The target is RNA 2',3'-cyclic phosphodiesterase from Desulfurobacteriaceae.

Target sequence: MRKRLFVGSFVQIPQEEVKKVRSTIESLKVEGKWVELHNLHFTYRFIGEVEEEKVPQIVQMLRGRLKGVESFPVKFTGLGTFTSNGLPRVLWIGVESQGVYTVKERVDQALMPFGLPPEREFKPHVTLLRIKKLRRRGKLDELVMKMKNHVFLERTEVSVALIESKLTPQGPIYSVVEEFKLG

Starting minibinder sequence: NKKLEKEMEIYFDLALNANSLAEMKDLVLRFLRKNKGYDKKELVKVIKKYAPEITDKELEELIKKVQ

Structure prediction before any mutation:
Amino acid sequence: MRKRLFVGSFVQIPQEEVKKVRSTIESLKVEGKWVELHNLHFTYRFIGEVEEEKVPQIVQMLRGRLKGVESFPVKFTGLGTFTSNGLPRVLWIGVESQGVYTVKERVDQALMPFGLPPEREFKPHVTLLRIKKLRRRGKLDELVMKMKNHVFLERTEVSVALIESKLTPQGPIYSVVEEFKLG
Amino acid sequence: NKKLEKEMEIYFDLALNANSLAEMKDLVLRFLRKNKGYDKKELVKVIKKYAPEITDKELEELIKKVQ
């Protein structure tokens, strides 16, 4: 039996902040699917499917590599997009922090024995919307620029989670497999 | 094909939380495995509509993995 895993952190963006962005975006006639509030997160590393028997070893390696990493400040700030073939596909909230790069390095080191080489790029973000259609790109770009410095949430990161993603017809169901406390 | 588009829309919703190309490719591979019986042209058309960030070469590679 296999588990679909990733390493990440759930982010409780205030409902009011998300609703403001959503209301504005929908007034621009952008078509897409919004991430549900309780599913908002950022990802350090997507692992994929692993045999259940290997999960304890993954937990142990993650625990060892994350030991001694201190808690750190994080700002969830700004709007941005990822584009593909010249078109915006993802609208996201930025993650501003130095500490996330330390965690990323340690996570990647922990996963090398499992055939997961370190990733070359790391752009931490909280996905809000996957865009299907966009008719007024200039207006979206204006909103992104306007909100470039807006702070949605500020907190201290006190843990990192290994999360199972169960795929269902109603969307992914996330379950915390293990939580690693930071110092 | 309306049935296939409905199925891909479910996978599009699953891809909603995908934060990497690796994650998106994983979801497309699952869609392909579940829908092996459909015509290749129809699968490509639907995937490109909902996951256009995957290149034609990458999609060919994913289709090969299923076959």
């Amino acid at each position: 039996m296999r588990k679909r895993l990733f390493v990440g952190s759930f982010v409780q963006i205030p409902q009011e902040e998300v609703k403001k962005v959503r209301s504005t975006i929908e007034s621009l006639k952008v078509e897409g699917k919004w991430v549900e509030l309780h599913n908002l997160h950022f990802t350090y590393r997507f692992i994929g499917e692993v045999e259940e028997e290997k999960v304890p070893q993954i937990v142990q390696m993650l625990r060892g590599r994350l030991k001694g990493v201190e808690s750190f400040p994080v700002k969830f700030t700004g709007l941005g997009t990822f584009t593909s073939n010249g078109l915006p596909r993802v609208l996201w909230i930025g993650v501003e922090s130095q500490g996330v790069y330390t965690v990323k390095e340690r996570v990647d080191q922990a996963l090398m024995p499992f055939g997961l080489p370190p990733e070359r790029e790391f752009k931490p973000h909280v996905t809000l919307l996957r865009i299907k259609k966009l008719r007024r790109r200039g207006k979206l770009d204006e909103l992104v620029m306007k909100m470039k410095n807006h702070v949605f949430l500020e907190r201290t990161e006190v843990s990192v989670a290994l999360i199972e993603s169960k795929l269902t017809p109603q969307g992914p169901i996330y379950s915390v497999v293990e939580e690693f406390k930071l110092g | 094909n309306k049935k296939l588009e409905k199925e891909m829309e479910i996978y599009f919703d699953l891809a909603l939380n995908a934060n990497s190309l690796a994650e998106m490719k994983d979801l497309v591979l699952r869609f392909l495995r579940k829908n092996k019986g459909y015509d290749k042209k129809e699968l490509v058309k639907v995937i490109k509509k909902y996951a256009p960030e995957i290149t034609d070469k990458e999609l060919e590679e994913l289709i090969k993995k299923v076959q």

All complexes described here are computer models, and the binding outcomes drawn from them are predictions, not measurements.

Following the replacement of A with L at position 22, the binder is predicted to bind less tightly. Binder A22, in helix 2, only grazes target F46, and with leucine there the binder has no reliable placement. The larger side chain may be hard to accommodate, although there are no dependable new contacts to confirm this. The starting design remains the parent sequence.

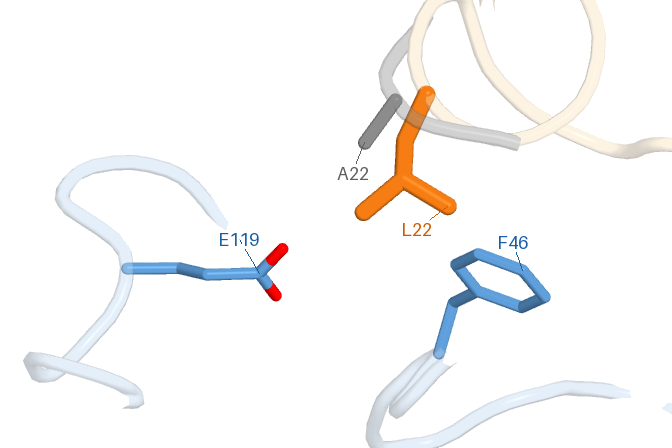
A to L at position 22, overlaid on the parent pose near target F46 and E119, with the old side chain gray, the new one orange and target residues blue. In every panel, a dashed line is a polar contact in that particular model; some don't hold up in repeat predictions, and the text doesn't count them.

With P to L at position 52, the modeled binder engages the target about as before. The loop proline rests against target R89 and forms a backbone hydrogen bond to target N85. Leucine keeps the R89 contact and meets target S84, but loses that bond. As the pose shifts, binder D13 trades its salt bridge with target K33 for one with K132. Gains and losses appear to cancel, and P52 stays.

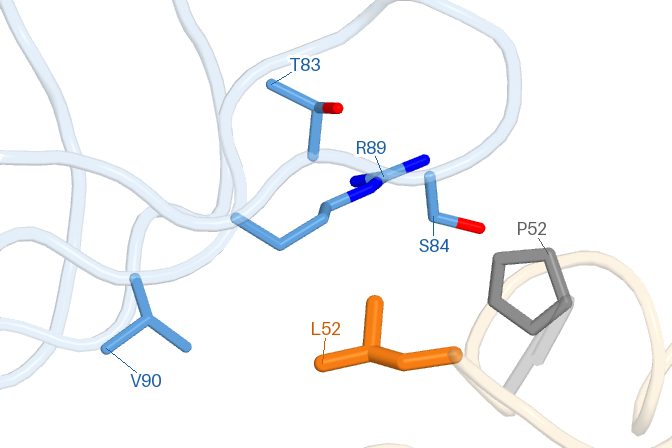
P to L at position 52, with the parent overlaid on the new pose, near target T83, S84, R89 and V90.

R to I at position 30 makes little difference to predicted binding. Binder R30, in helix 2, forms a salt bridge with target E49 and touches L167, but also lies near the positive charge of target R4. Isoleucine scarcely reaches any of the three. Relief of the repulsion may offset the lost attraction, and the parent sequence is unchanged.

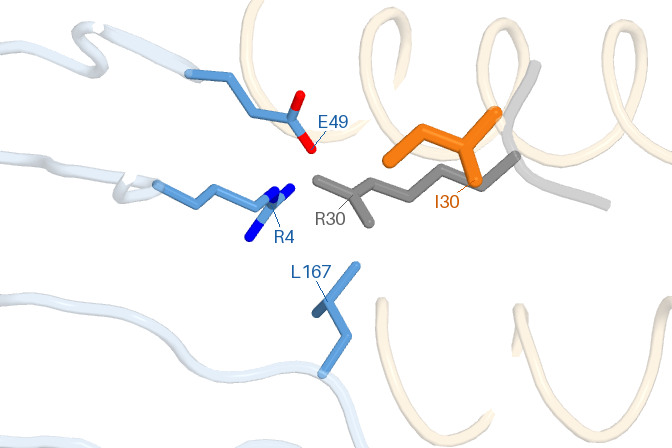
R to I at position 30, beside target R4, E49 and L167.

Should L to S at position 16 be adopted, the target is expected to be held more tightly. Leucine, in the loop after helix 1, lies against target K33, W34 and V35, whereas serine retains only K33. Binder F12 and D13 also lose interactions with target K33. Lost contacts alone do not explain the gain, but a small polar residue may let the loop settle more comfortably. S16 enters the parent sequence.

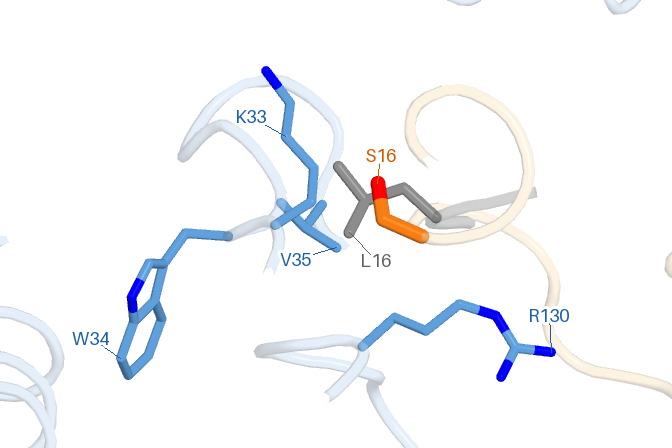
L to S at position 16, beside target K33, W34, V35 and R130.

The calculations indicate that L to D at position 27 strongly disfavors complex formation. Binder L27, in helix 2, makes a nonpolar contact with target L167, and the aspartate variant cannot be placed with confidence. A carboxylate probably pays a cost for shedding water beside a leucine that offers no polar partner in return. L27 is retained.

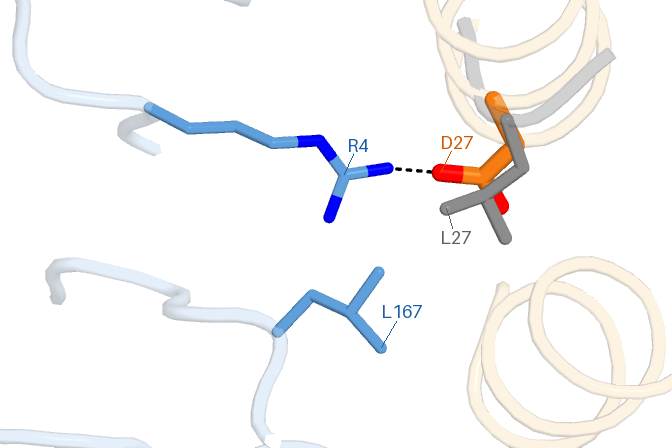
L to D at position 27, beside target R4 and L167.

Should D to R at position 26 be made, recognition of the target is predicted to deteriorate sharply. Binder D26, in helix 2, pairs with target R4 through a salt bridge and sits against target F46. The arginine variant yields no dependable binding arrangement, plausibly because reversing the charge turns attraction to R4 into repulsion. The replacement is dropped.

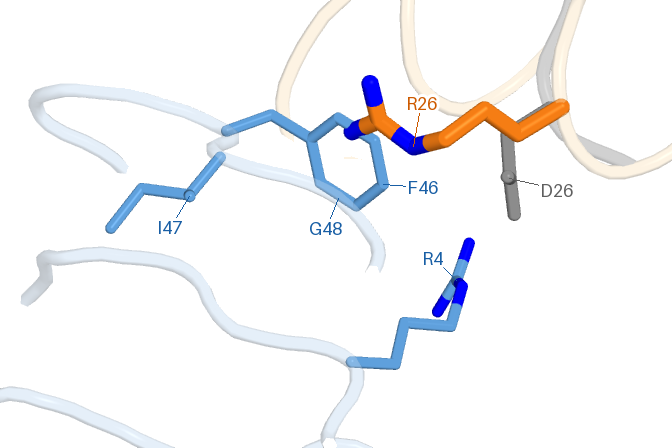
D to R at position 26, overlaid on the parent pose near target R4, F46, I47 and G48.

Following D to L at position 26, the binder is expected to bind far less tightly. Leucine could in principle lie against target F46, as aspartate does, but it cannot form the salt bridge to target R4, and again no reliable pose emerges. Since a neutral side chain also fares badly, the negative charge itself seems important here. D26 stays.

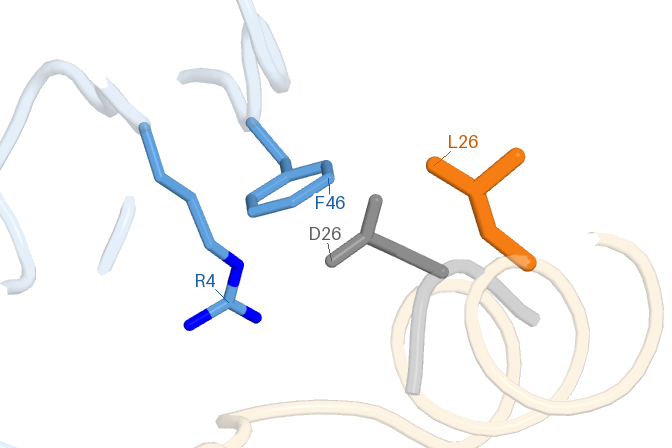
D to L at position 26, beside target R4 and F46.

With F to E at position 12, the modeled binder engages the target much less readily. Binder F12, in helix 1, lies against target R130 and K132. Glutamate instead forms a salt bridge with target R89 in a shifted pose, while binder L14, N17 and N19 lose contacts with target G171, V35 and H41, respectively. The new charge pair apparently cannot make up for the disturbance along this stretch, and the parent sequence stands.

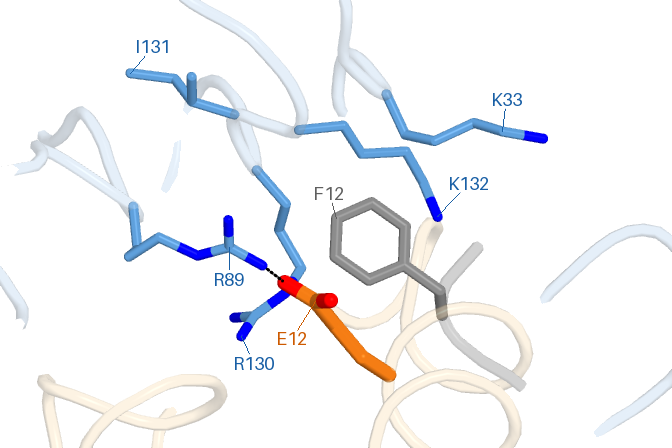
F to E at position 12, beside target K33, R89, R130 and K132.

A to P at position 18 makes predicted binding stronger. The loop alanine only brushes target T127, whereas proline sits against the nonpolar target V90. The pose shifts, and binder F12 and D13 gain backbone hydrogen bonds to target R130, although some contacts disappear, including the salt bridge from binder E9 to target K132. The proline ring may both add nonpolar surface and hold the loop in a suitable shape. P18 is carried forward with S16.

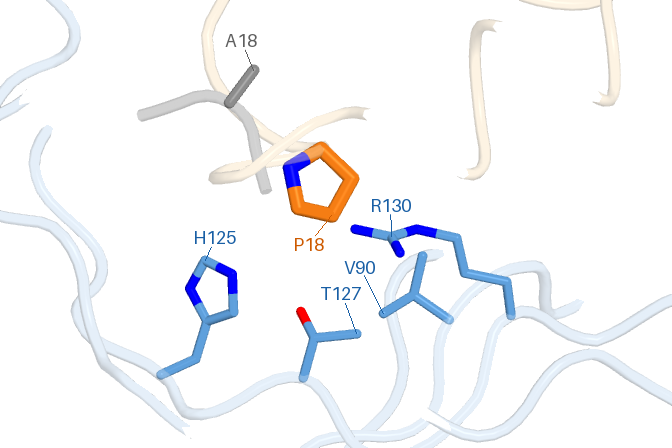
A to P at position 18, with the parent overlaid on the new pose, near target V90, H125, T127 and R130.

If F to M at position 12 is adopted, the target is expected to be held more tightly. In the current parent sequence, F12 touches target R89, V90 and R130 and makes a backbone hydrogen bond to R130. Methionine keeps only that bond. Meanwhile, binder E9 regains its salt bridge with target K132 and binder P18 reaches target R130, though binder D13 loses its backbone bond there. A slimmer, flexible, uncharged side chain may allow its neighbors to seat better. M12 joins the parent sequence.

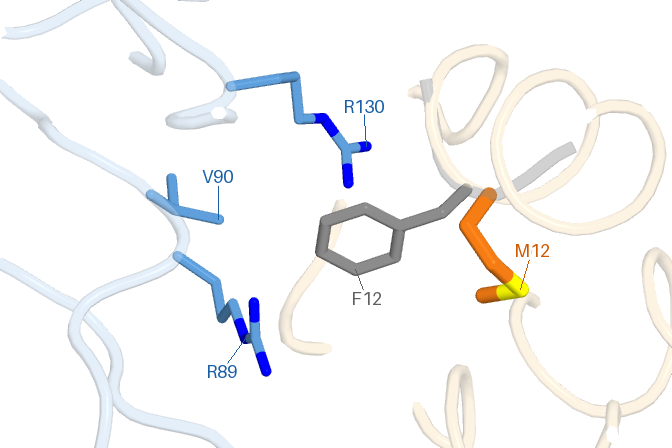
F to M at position 12, beside target R89, V90 and R130.

According to the calculations, S to Y at position 16 heavily disfavors complex formation. Binder S16 now nestles against target F6 and Y174 and makes a backbone hydrogen bond to target H41. With tyrosine, the position of the binder becomes uncertain. Together with the advantage of serine over leucine, this suggests a site with little room for bulk. S16 is kept.

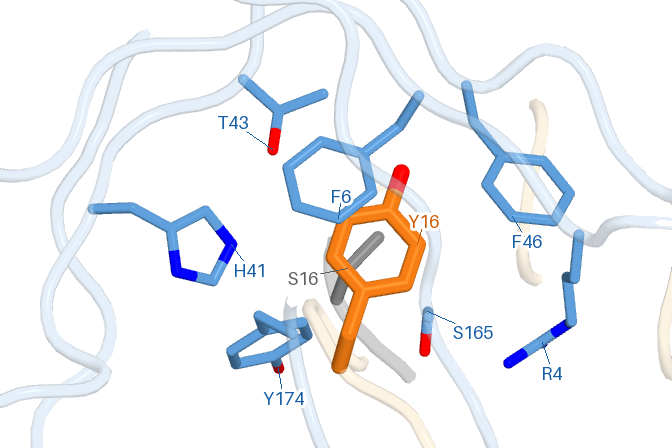
S to Y at position 16, among target residues including F6, H41, T43 and Y174.

If E to F at position 23 is made, predicted recognition of the target deteriorates greatly. Binder E23, in helix 2, forms a salt bridge with target R4 and contacts target F46, just as binder D26 does. Phenylalanine instead meets target E119, with the binder in a different pose. The two acidic residues probably work together to anchor the helix, and E23 remains.

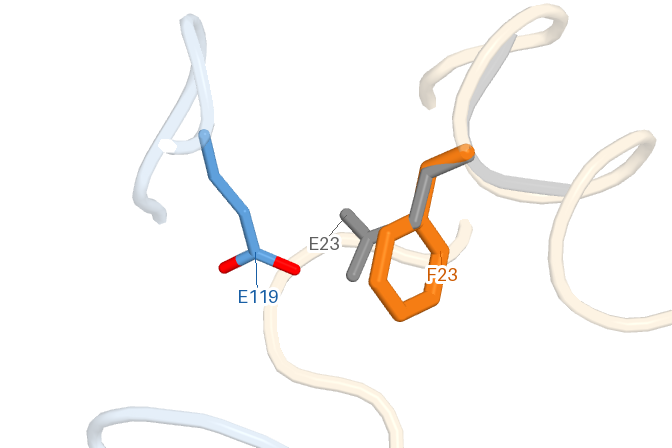
E to F at position 23, with the parent overlaid on the new pose, near target E119.

Following D to S at position 13, the binder is predicted to bind less tightly. Binder D13, in helix 1, lies against target K33 and R130 and forms a salt bridge with K132. Serine offers only a backbone hydrogen bond to target R130, and binder E9 also loses its bridge to target K132. This basic patch appears to prefer a carboxylate to a short neutral side chain, and the replacement is set aside.

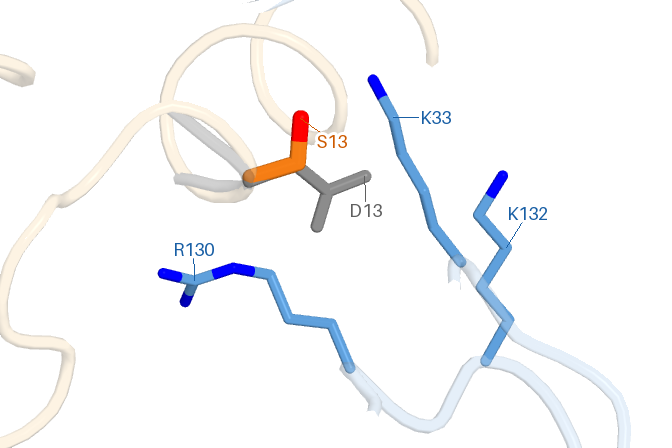
D to S at position 13, beside target K33, R130 and K132.

With L to Y at position 14, the modeled binder engages the target less readily. Binder L14, in helix 1, contacts target L167 and G171. Tyrosine keeps both, adds target T168 and P172, and hydrogen bonds to the T168 backbone. Binder D13 also gains a backbone bond to target R130. The salt bridge from binder E9 to target K132 is lost, which may outweigh these gains, but the contacts do not clearly explain the result. L14 stays.

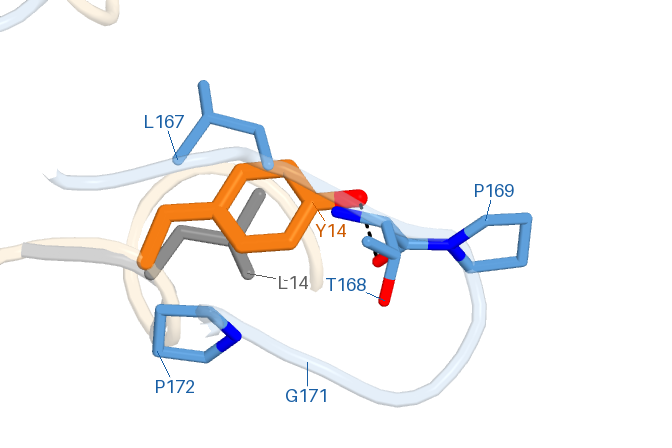
L to Y at position 14, beside target L167, T168, G171 and P172.

S to P at position 16 makes predicted binding much weaker. The serine contacts with target F6, Y174 and H41 give way to a proline contact with target P172. The pose shifts, separating binder E9 from target K132 and loosening binder D13 from target R130. Proline lacks an amide hydrogen and restricts the backbone, and either feature could disrupt the hydrogen bond to target H41. The parent sequence keeps S16.

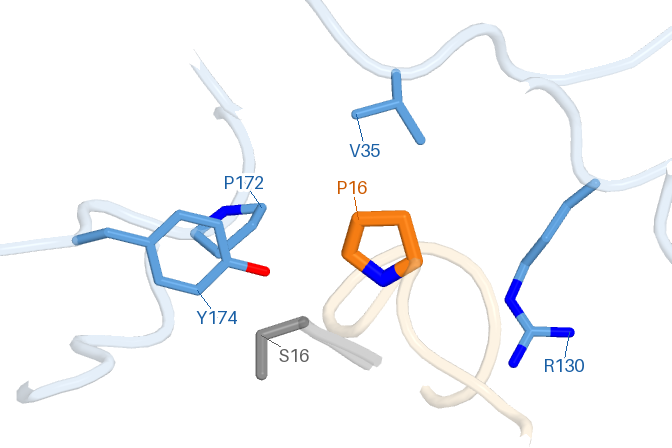
S to P at position 16, with the parent overlaid on the new pose, near target V35, R130, P172 and Y174.

The best design combines L to S at position 16, A to P at position 18 and F to M at position 12. It is predicted to bind far better than the starting design, and its interface is modeled with confidence.

Final sequence: NKKLEKEMEIYMDLASNPNSLAEMKDLVLRFLRKNKGYDKKELVKVIKKYAPEITDKELEELIKKVQ

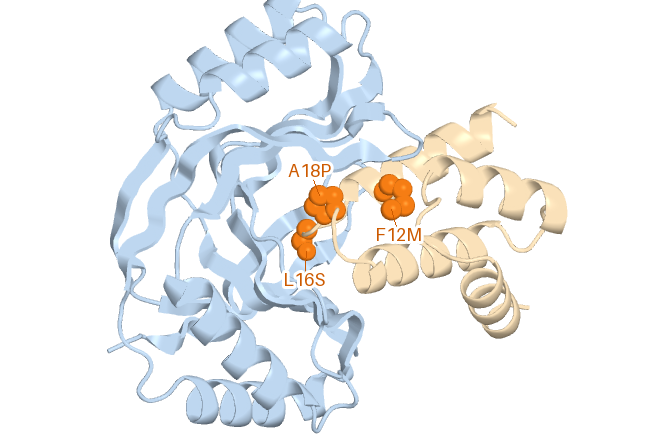
The whole final complex, with the target pale blue, the binder pale orange and side chains that differ from the start shown as orange spheres.

The predictions favor a binder with acidic residues on both sides of a closely fitted loop. In helix 1, binder E9 and D13 pair with target K132. In helix 2, binder E23 and D26 pair with target R4 beside F46, and every replacement tried at these two positions carries a large predicted penalty. Between the helices, the models prefer a small serine at position 16, against target F6, H41 and Y174, and proline at position 18, against target V90 and R130. They also favor flexible, uncharged methionine at position 12 and leucines at positions 14 and 27 beside target L167. Positions 30 and 52 each tolerate the one aliphatic replacement tried.

On the same predictions, the changes to avoid are loss of negative charge at positions 13, 23 or 26, added negative charge at 12 or 27, a bulky residue or proline at 16, and larger side chains at 14 or 22. Additional contacts at one position are a poor guide on their own, since the favored residues at 12 and 16 both give up direct contacts when introduced.